# Antibody Fv variants against a FeoA-like domain protein

The target was the ferrous iron transporter FeoA-like domain-containing protein from the Bacteroidota/Chlorobiota group.

Target sequence: MIVPLTTTKIGEQVRVSCLNCTSEDTCRLQELGCVEGATGTVVSNQKNIILQVGECRLAITHPLAMNILVEPVSKKK

Starting Fv, with heavy (HC) and light (LC) chains each numbered sequentially: VH: QVQLQQWGAGLLKPSETLSLTCAVYGGSSRHQLSSWIRQPPGKGLEWIGEINQSGSTLYNPSLKSRVTMSVDTSKNQFSLKVSSVTAADTAVYFCARFDADKGVNFVWGKGTTVTVSS VL: QSVLTQPPSASGTPGQRVSISCSGSSSNIGRSGVWWYQQLPGTAPKLLIFLNNKRPSGVPDRFSGSKSGTSASLAISGLRSEDEADYYCAAGDLTLEASVFGTGTKVTVL

Predicted complex (target, then binder):
Amino acid sequence: MIVPLTTTKIGEQVRVSCLNCTSEDTCRLQELGCVEGATGTVVSNQKNIILQVGECRLAITHPLAMNILVEPVSKKK
Amino acid sequence: QVQLQQWGAGLLKPSETLSLTCAVYGGSSRHQLSSWIRQPPGKGLEWIGEINQSGSTLYNPSLKSRVTMSVDTSKNQFSLKVSSVTAADTAVYFCARFDADKGVNFVWGKGTTVTVSS
Amino acid sequence: QSVLTQPPSASGTPGQRVSISCSGSSSNIGRSGVWWYQQLPGTAPKLLIFLNNKRPSGVPDRFSGSKSGTSASLAISGLRSEDEADYYCAAGDLTLEASVFGTGTKVTVL
């Protein structure tokens, strides 16, 4: 299911489903590998969310993270 | 589906501390984001703040010095305190919860009327 | 404090289309998704639209949202008497590090 990035827990793997950012914010995230369809791991969720995508760790402010919808990667049944 | 019940003292004197609690029933999402919003009589909605399951908060800058939110994850409850209230804090106070179990929704409690008298 | 501006009222007759604007800035609507809430008289708000144009389960498709630049719009097609309510937009504001609500629009069905 699709949830805001701000609600994820440390260690969760997520797929970026929707990124509603301005061109400035989108450009920065794209340069660091955070695009729709990218898979990442939540490293921290305190004041900022730290999302690791590939070899990069992205610091995403809490208000910006509300605009990033992700799909938690779930186990098969 | 998620249901919210909220409670707390509804009549306060100036300088007292407003304290409200919201209990969440249903929904088993481990992705918790909870909010408080208020609405003065005859006026619009004002966001107070939000808190996630880890206790991380974000507050309305105009209220930040007087507001504290907390969570009790064992009881599936979250709370709001507003210190040093005045007549300007008279409003209906709503709790709300992001619900992810069956897709995106933002579920609101029924509201608690808080009156600050002199 | 209301950072997002909406018209105070809008009206239409049953079956018509009503649109409600929401004007913000580059720090909020320009950089954040827009949420819309319906508040029926005497009740708590209900989510109608999230992230500009998406509907939660159970919201009819006659409610639609859009965003262009720093402004957003909610449209209600096929207006019904039950749509008479107050409508609020909302967005995150990245400069304030807060959520902000619009001023609200009272929709009247004539």

All structures and binding effects described here were computed and would need to be confirmed by experiment.

## Step 1: HC Leu58Ala

HC Leu58Ala, in CDR-H2, was predicted to bind more weakly than the starting Fv, which remained the working design. The leucine had rested against target Pro63, a nonpolar ring well suited to an aliphatic partner. Alanine could not be placed reliably in the model, so the loss of this hydrophobic contact was a plausible but unconfirmed explanation.

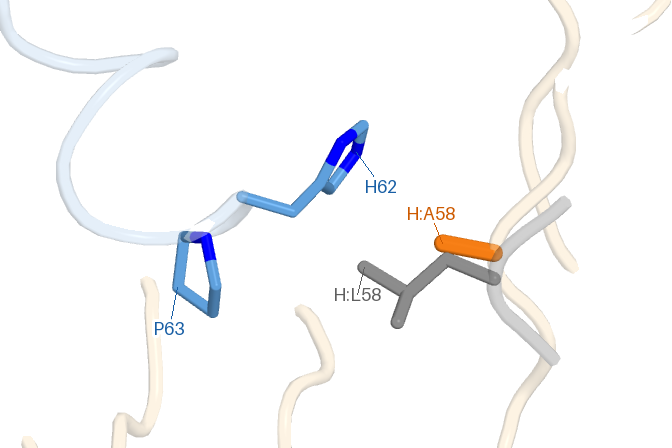
HC Leu58Ala near target His62 and Pro63, with the old side chain in gray, the new one in orange and target residues in blue. Throughout, dashed lines are the polar contacts of just the one model drawn; the discussion ignores those that don't recur across predictions.

## Step 2: HC Glu50Thr

The CDR-H2 substitution HC Glu50Thr left predicted binding about the same and was not kept. Glutamate had only grazed target His62 and Met66, whereas threonine packed against Met66. Elsewhere, gains came with losses, including the transfer of a hydrogen bond with target Asn67 from the LC Gly33 backbone to LC Trp35. These changes may have offset one another.

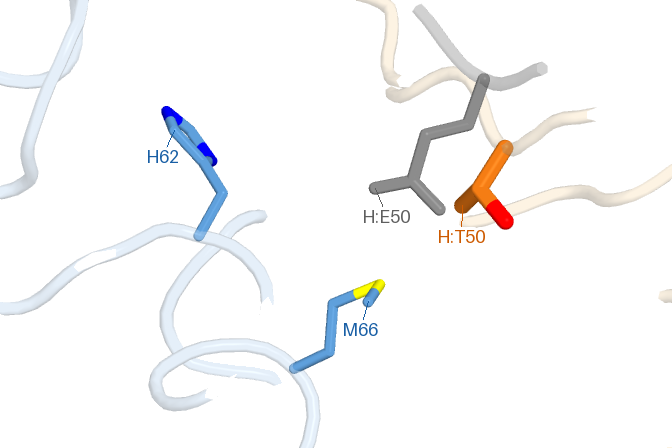
HC Glu50Thr beside target His62 and Met66.

## Step 3: HC Gln53Glu

With HC Gln53Glu, also in CDR-H2, the Fv was predicted to bind about as tightly as before. Glutamine had hydrogen-bonded to the backbone of target Thr7 and lain against target Lys9. Glutamate kept the packing and formed a salt bridge with Lys9, but the backbone bond and some LC hydrophobic contacts were lost. The charge pair apparently brought no net advantage, and glutamine was retained.

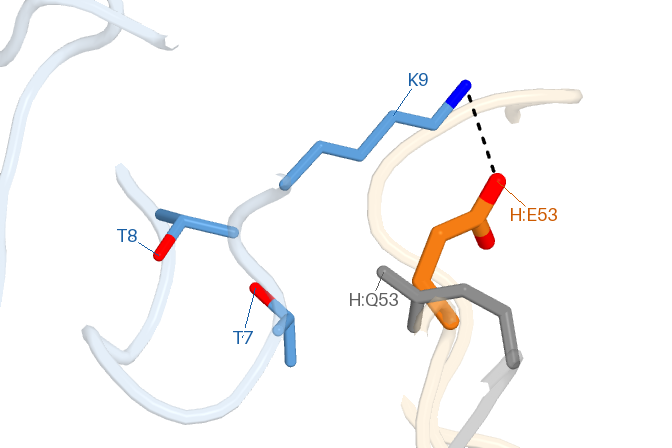
HC Gln53Glu with target Thr7, Thr8 and Lys9.

## Step 4: LC Glu97Asp

LC Glu97Asp, in CDR-L3, was predicted to bind more tightly and entered the working design. Glutamate had packed against target Pro63, while the shorter aspartate only brushed that residue and target Thr61. HC Leu33 gained contact with target Thr6 and HC Ala100 with target Met1, although LC Phe50 lost contact with target Leu69. Drawing a carboxylate back from a nonpolar ring may have reduced the cost of shielding it from water.

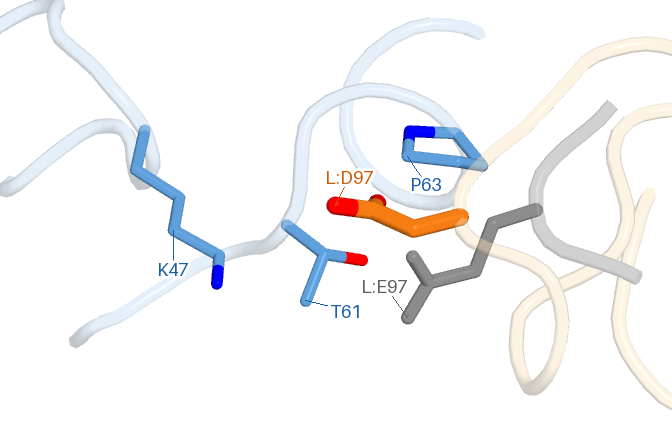
LC Glu97Asp near target Lys47, Thr61 and Pro63.

## Step 5: LC Leu51Val

The CDR-L2 variant LC Leu51Val was predicted to bind more tightly and was carried forward. Leucine had contacted target Asn67 and Leu69, and in this model valine kept only Leu69. LC Lys54 now also reached Leu69, and LC Trp35 replaced the LC Gly33 backbone as a hydrogen-bond partner of Asn67. The smaller hydrophobic side chain may have let its neighbours settle against the target, although HC Leu33 lost its contact with target Thr6.

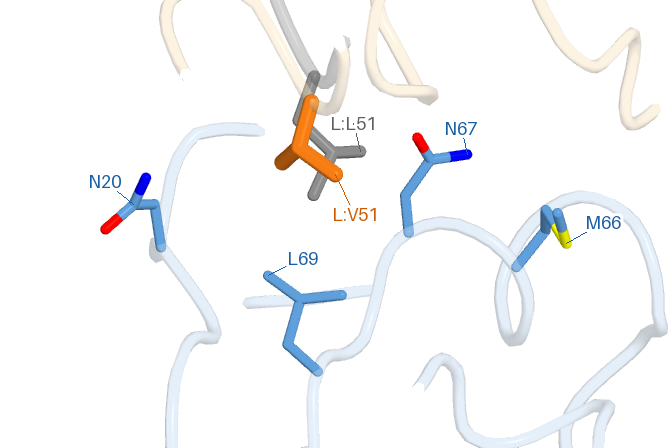
LC Leu51Val with target Asn20, Met66, Asn67 and Leu69.

## Step 6: LC Asp93Pro

Introducing LC Asp93Pro into CDR-L3 gave an Fv predicted to bind far more weakly, so aspartate stayed. Both residues made only marginal contact with target Pro63. Elsewhere, HC Ser56 lost its hydrogen bond to the backbone of target Gln46, and LC Phe50 regained target Leu69. These contacts did not explain so large an effect. Proline restricts the backbone and lacks an amide hydrogen, so it may have distorted the loop.

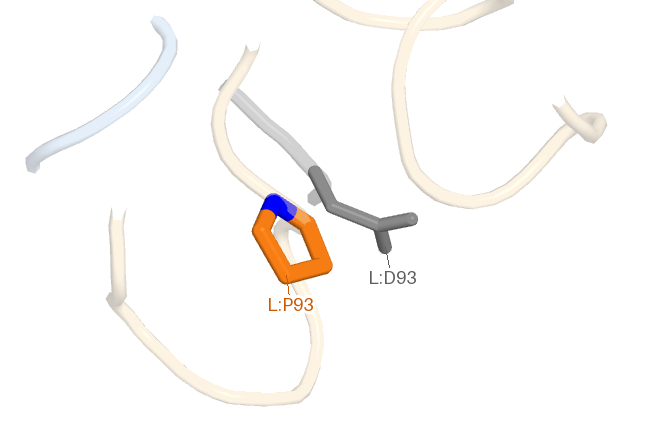
LC Asp93Pro, with no target residue close enough to be drawn.

## Step 7: HC Arg30Tyr

Predicted binding was essentially unchanged by HC Arg30Tyr in CDR-H1. Arginine had placed its positive charge close to target Lys9, and tyrosine instead packed against that lysine. Replacing a like-charge pair with an aromatic contact might seem favorable, but flexible charged side chains can often move apart, so there may have been little repulsion to relieve. The working design kept arginine.

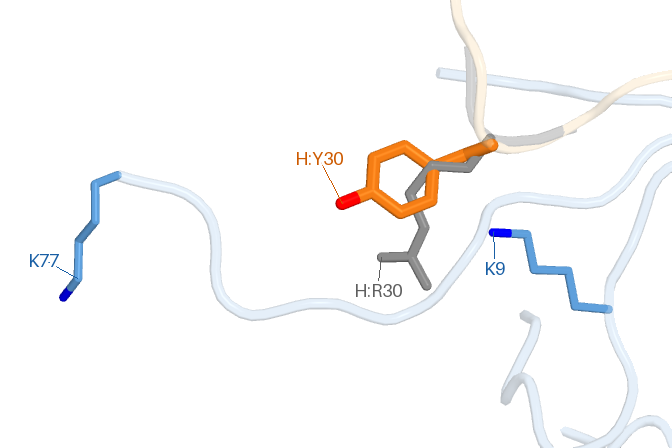
HC Arg30Tyr beside target Lys9 and Lys77.

## Step 8: HC Arg30Trp

At the same position, HC Arg30Trp was predicted to bind about as tightly as the working design and was not adopted. Tryptophan removed the like-charge pairing, lay against target Lys9 and Lys76, and hydrogen-bonded to target Glu12. LC Asp97 also gained a salt bridge with target Lys47. That these additions made no clear difference suggested that contacts with these lysines contributed little.

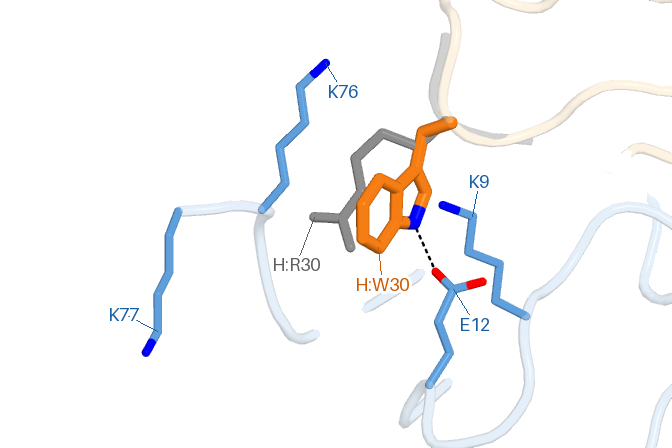
HC Arg30Trp among target Lys9, Glu12, Lys76 and Lys77.

## Step 9: LC Gly92Lys

LC Gly92Lys, in CDR-L3, was predicted to bind more weakly and was set aside. Glycine had scarcely reached target Pro63. Lysine packed against both Pro63 and target Met66, but LC Ser32 lost its hydrogen bond to target Asn67. A long, charged side chain probably fitted poorly beside this nonpolar patch and disturbed the neighbouring loop.

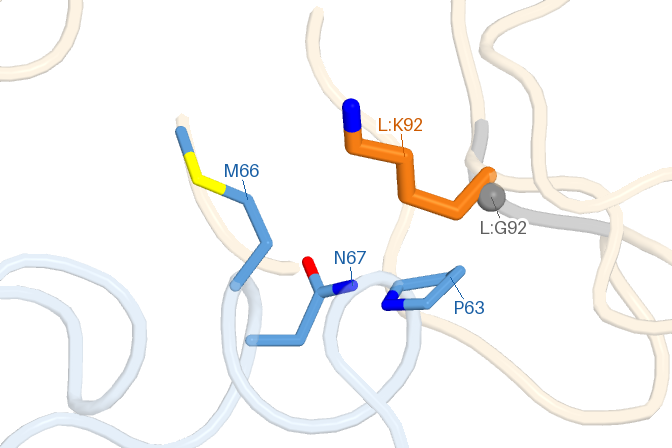
LC Gly92Lys with target Pro63, Met66 and Asn67.

## Step 10: LC Leu94Gln

The Fv carrying LC Leu94Gln in CDR-L3 was predicted to bind more weakly, and leucine was retained. Leucine had covered target Pro63 and Leu64, both in a helix. Glutamine instead contacted the adjacent target loop residue Thr61 and hydrogen-bonded to it. The new polar bond apparently failed to compensate for the hydrophobic packing lost on the helix.

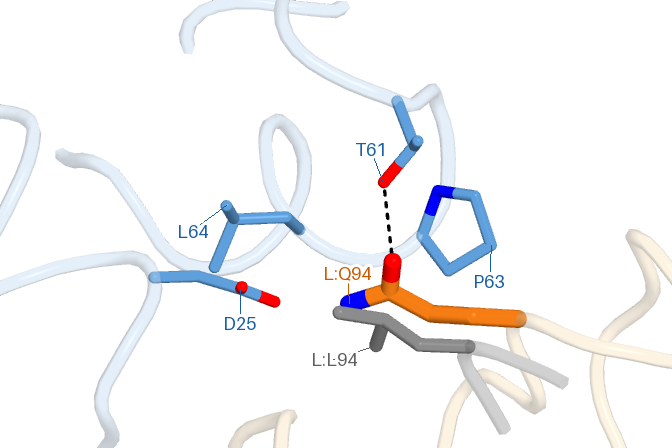
LC Leu94Gln near target Asp25, Thr61, Pro63 and Leu64.

## Step 11: LC Gly33Asn

In CDR-L1, LC Gly33Asn produced a variant predicted to bind far more weakly, and it was discarded. In the working design, glycine made only slight contact with target Asn67. The modelled position of asparagine was too uncertain for its contacts to explain the result. The site may have lacked room for this side chain, or needed a backbone conformation that glycine adopts more readily.

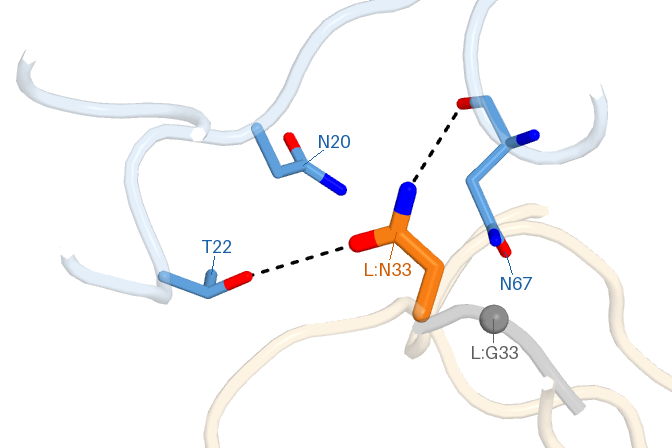
LC Gly33Asn with target Asn20, Thr22 and Asn67.

## Step 12: HC Ala100Ser

HC Ala100Ser, in CDR-H3, made no appreciable difference to predicted binding. Alanine and serine both packed against target Met1 in the N-terminal loop, and the added hydroxyl formed no hydrogen bond with the target. Either small side chain seemed adequate, and alanine remained in the working design.

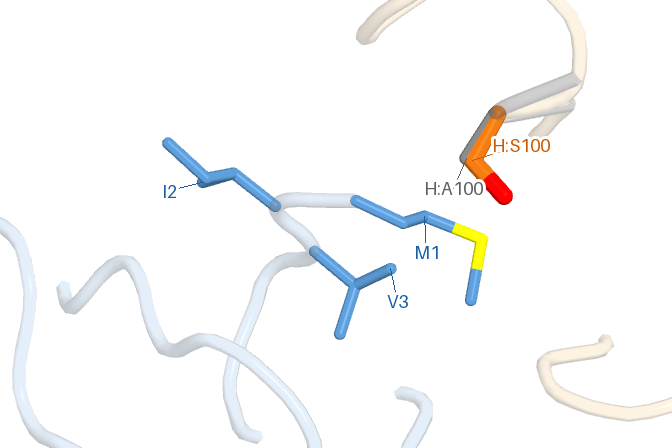
HC Ala100Ser beside target Met1, Ile2 and Val3.

## Step 13: LC Ser99Tyr

With LC Ser99Tyr in CDR-L3, the Fv was predicted to bind more tightly and became the working design. Serine had made no consistent contact with the target. Tyrosine reached target Pro63 and Met66 and hydrogen-bonded to the backbone of target His62. It appeared to fill unused space, offering an aromatic ring to the nonpolar face of the helix and a hydroxyl to its backbone, without costing any contact elsewhere.

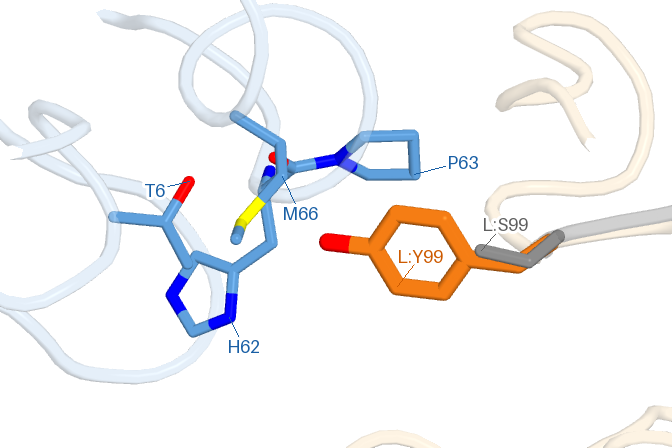
LC Ser99Tyr with target Thr6, His62, Pro63 and Met66.

## Step 14: HC Phe98Thr

The CDR-H3 variant HC Phe98Thr was predicted to bind with similar strength and was not carried forward. Phenylalanine had lain across target Val3, Pro4 and Thr7, whereas threonine only grazed Thr7, and HC Ala100 lost target Met1. However, HC Val104 now packed against Pro4, and LC Asp97 formed a salt bridge with target Lys47. Such compensation may explain why a well-packed aromatic ring was dispensable.

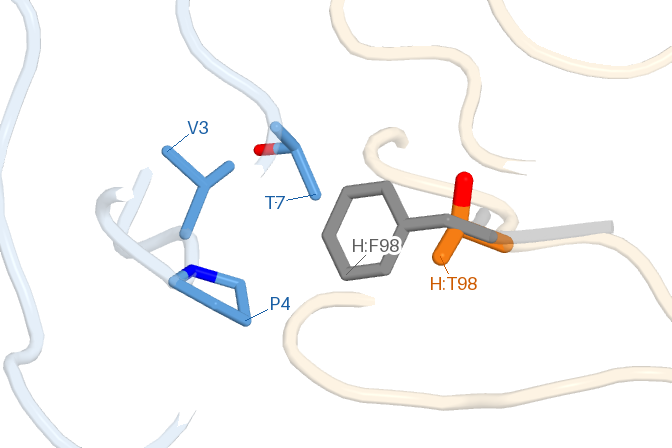
HC Phe98Thr near target Val3, Pro4 and Thr7.

## Step 15: HC Arg30Glu

Reversing a CDR-H1 charge with HC Arg30Glu left predicted binding much as it was, and arginine stayed. In the current working design, arginine formed a salt bridge with target Glu12. Glutamate paired with target Lys9 instead, but sat close to the like charge of Glu12. With opposite charges neighbouring each other on the target, neither sign seemed preferred, consistent with the tolerance of tyrosine and tryptophan here.

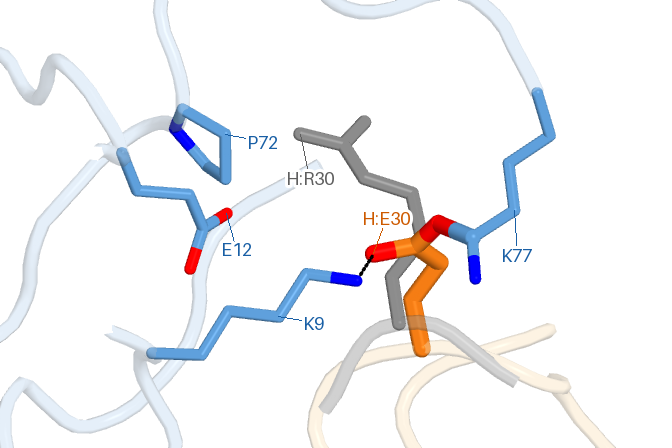
HC Arg30Glu among target Lys9, Glu12, Pro72 and Lys77.

## Step 16: LC Gly92Val

LC Gly92Val, in CDR-L3, was predicted to bind far more weakly and was rejected. Valine packed against target Pro63, which glycine had only skimmed, but LC Leu94 lost its own contact with that proline. LC Val51 lost a contact it had by then formed with target Asn67, and HC Asn52 lost its hydrogen bond to the backbone of target Asn45. Losses in both chains suggested that the branched side chain acted as a wedge.

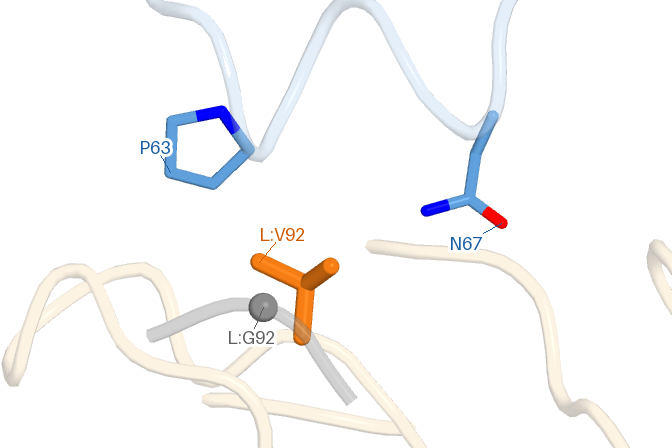
LC Gly92Val beside target Pro63 and Asn67.

## Step 17: LC Tyr99Gln

The Fv bearing LC Tyr99Gln in CDR-L3 was predicted to bind more weakly, so tyrosine was kept. Glutamine lacked the hydrogen bond to the target His62 backbone and hardly reached target Pro63 and Met66. HC Glu50 also lost its bond to His62, and HC Phe106 its packing against Met66. Together with the serine comparison, this suggested that polarity alone was insufficient, although the roles of the ring and its hydroxyl were not separated.

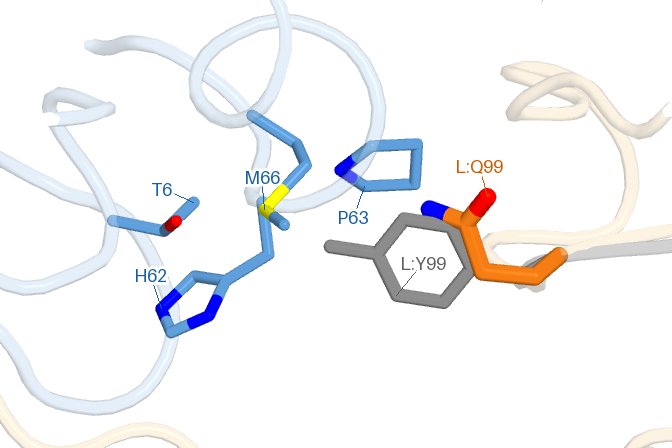
LC Tyr99Gln with target Thr6, His62, Pro63 and Met66.

## Step 18: LC Gly92Gln

With LC Gly92Gln in CDR-L3, the Fv was predicted to bind far more weakly, and glycine was retained. Where glycine had only brushed target Pro63, glutamine packed against it and target Met66 and hydrogen-bonded to target Asn67. Meanwhile, HC Leu33 lost target Thr7, HC Glu50 lost its bond to target His62, and HC Phe106 lost Met66. As with lysine and valine, added bulk seemed to gain local contacts at the expense of the wider fit.

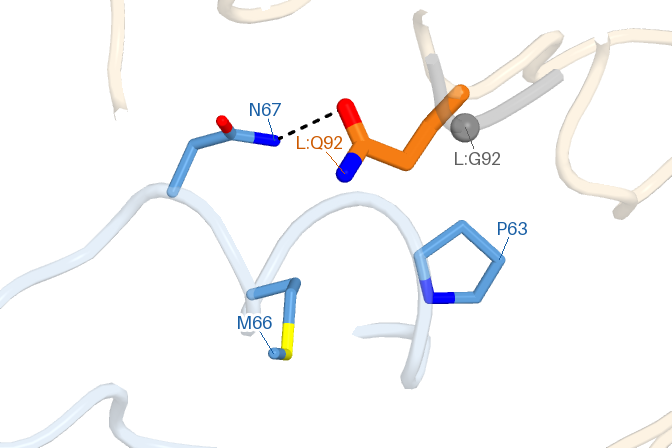
LC Gly92Gln near target Pro63, Met66 and Asn67.

## LC Leu51Val/Glu97Asp/Ser99Tyr

The best design combined LC Leu51Val/Glu97Asp/Ser99Tyr with an unchanged HC. It was predicted to bind far more tightly than the starting Fv, and its interface was modelled with confidence.

Final sequence: VH: QVQLQQWGAGLLKPSETLSLTCAVYGGSSRHQLSSWIRQPPGKGLEWIGEINQSGSTLYNPSLKSRVTMSVDTSKNQFSLKVSSVTAADTAVYFCARFDADKGVNFVWGKGTTVTVSS VL: QSVLTQPPSASGTPGQRVSISCSGSSSNIGRSGVWWYQQLPGTAPKLLIFVNNKRPSGVPDRFSGSKSGTSASLAISGLRSEDEADYYCAAGDLTLDAYVFGTGTKVTVL

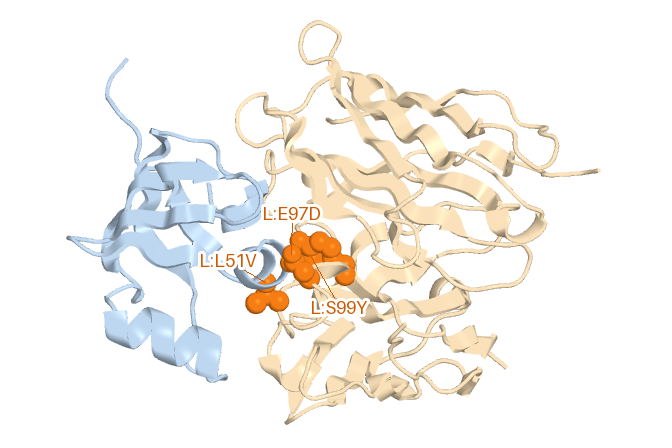
The whole final complex, with the target in pale blue, the binder in pale orange and the side chains of LC Leu51Val/Glu97Asp/Ser99Tyr as orange spheres.

## What the predictions favored

The predictions favored a close, largely hydrophobic fit around the helical target residues His62, Pro63, Leu64, Met66 and Asn67. Leucine was preferred to alanine at HC 58 and to glutamine at LC 94, and tyrosine at LC 99 supplied both packing and a backbone hydrogen bond. Shorter side chains did better at two nearby sites: aspartate at LC 97 and valine at LC 51, the latter facing target Asn67 and Leu69.

The modelled interface also included HC His31 against target Val3, Thr7 and Glu12, and a salt bridge from LC Arg31 to target Asp25. HC Leu33, HC Phe106 and LC Trp35 packed around target Met66. None of these binder positions was varied, so their importance remained untested. HC positions 30, 50, 53, 98 and 100 tolerated the substitutions tried, and new salt bridges to target Lys9 brought no predicted benefit.

The predictions argued most strongly against replacing the glycines at LC 33 and LC 92 with bulkier residues, and against proline at LC 93. The original residues there made little direct contact, but probably provided the clearance and loop shape that let their neighbours reach the target.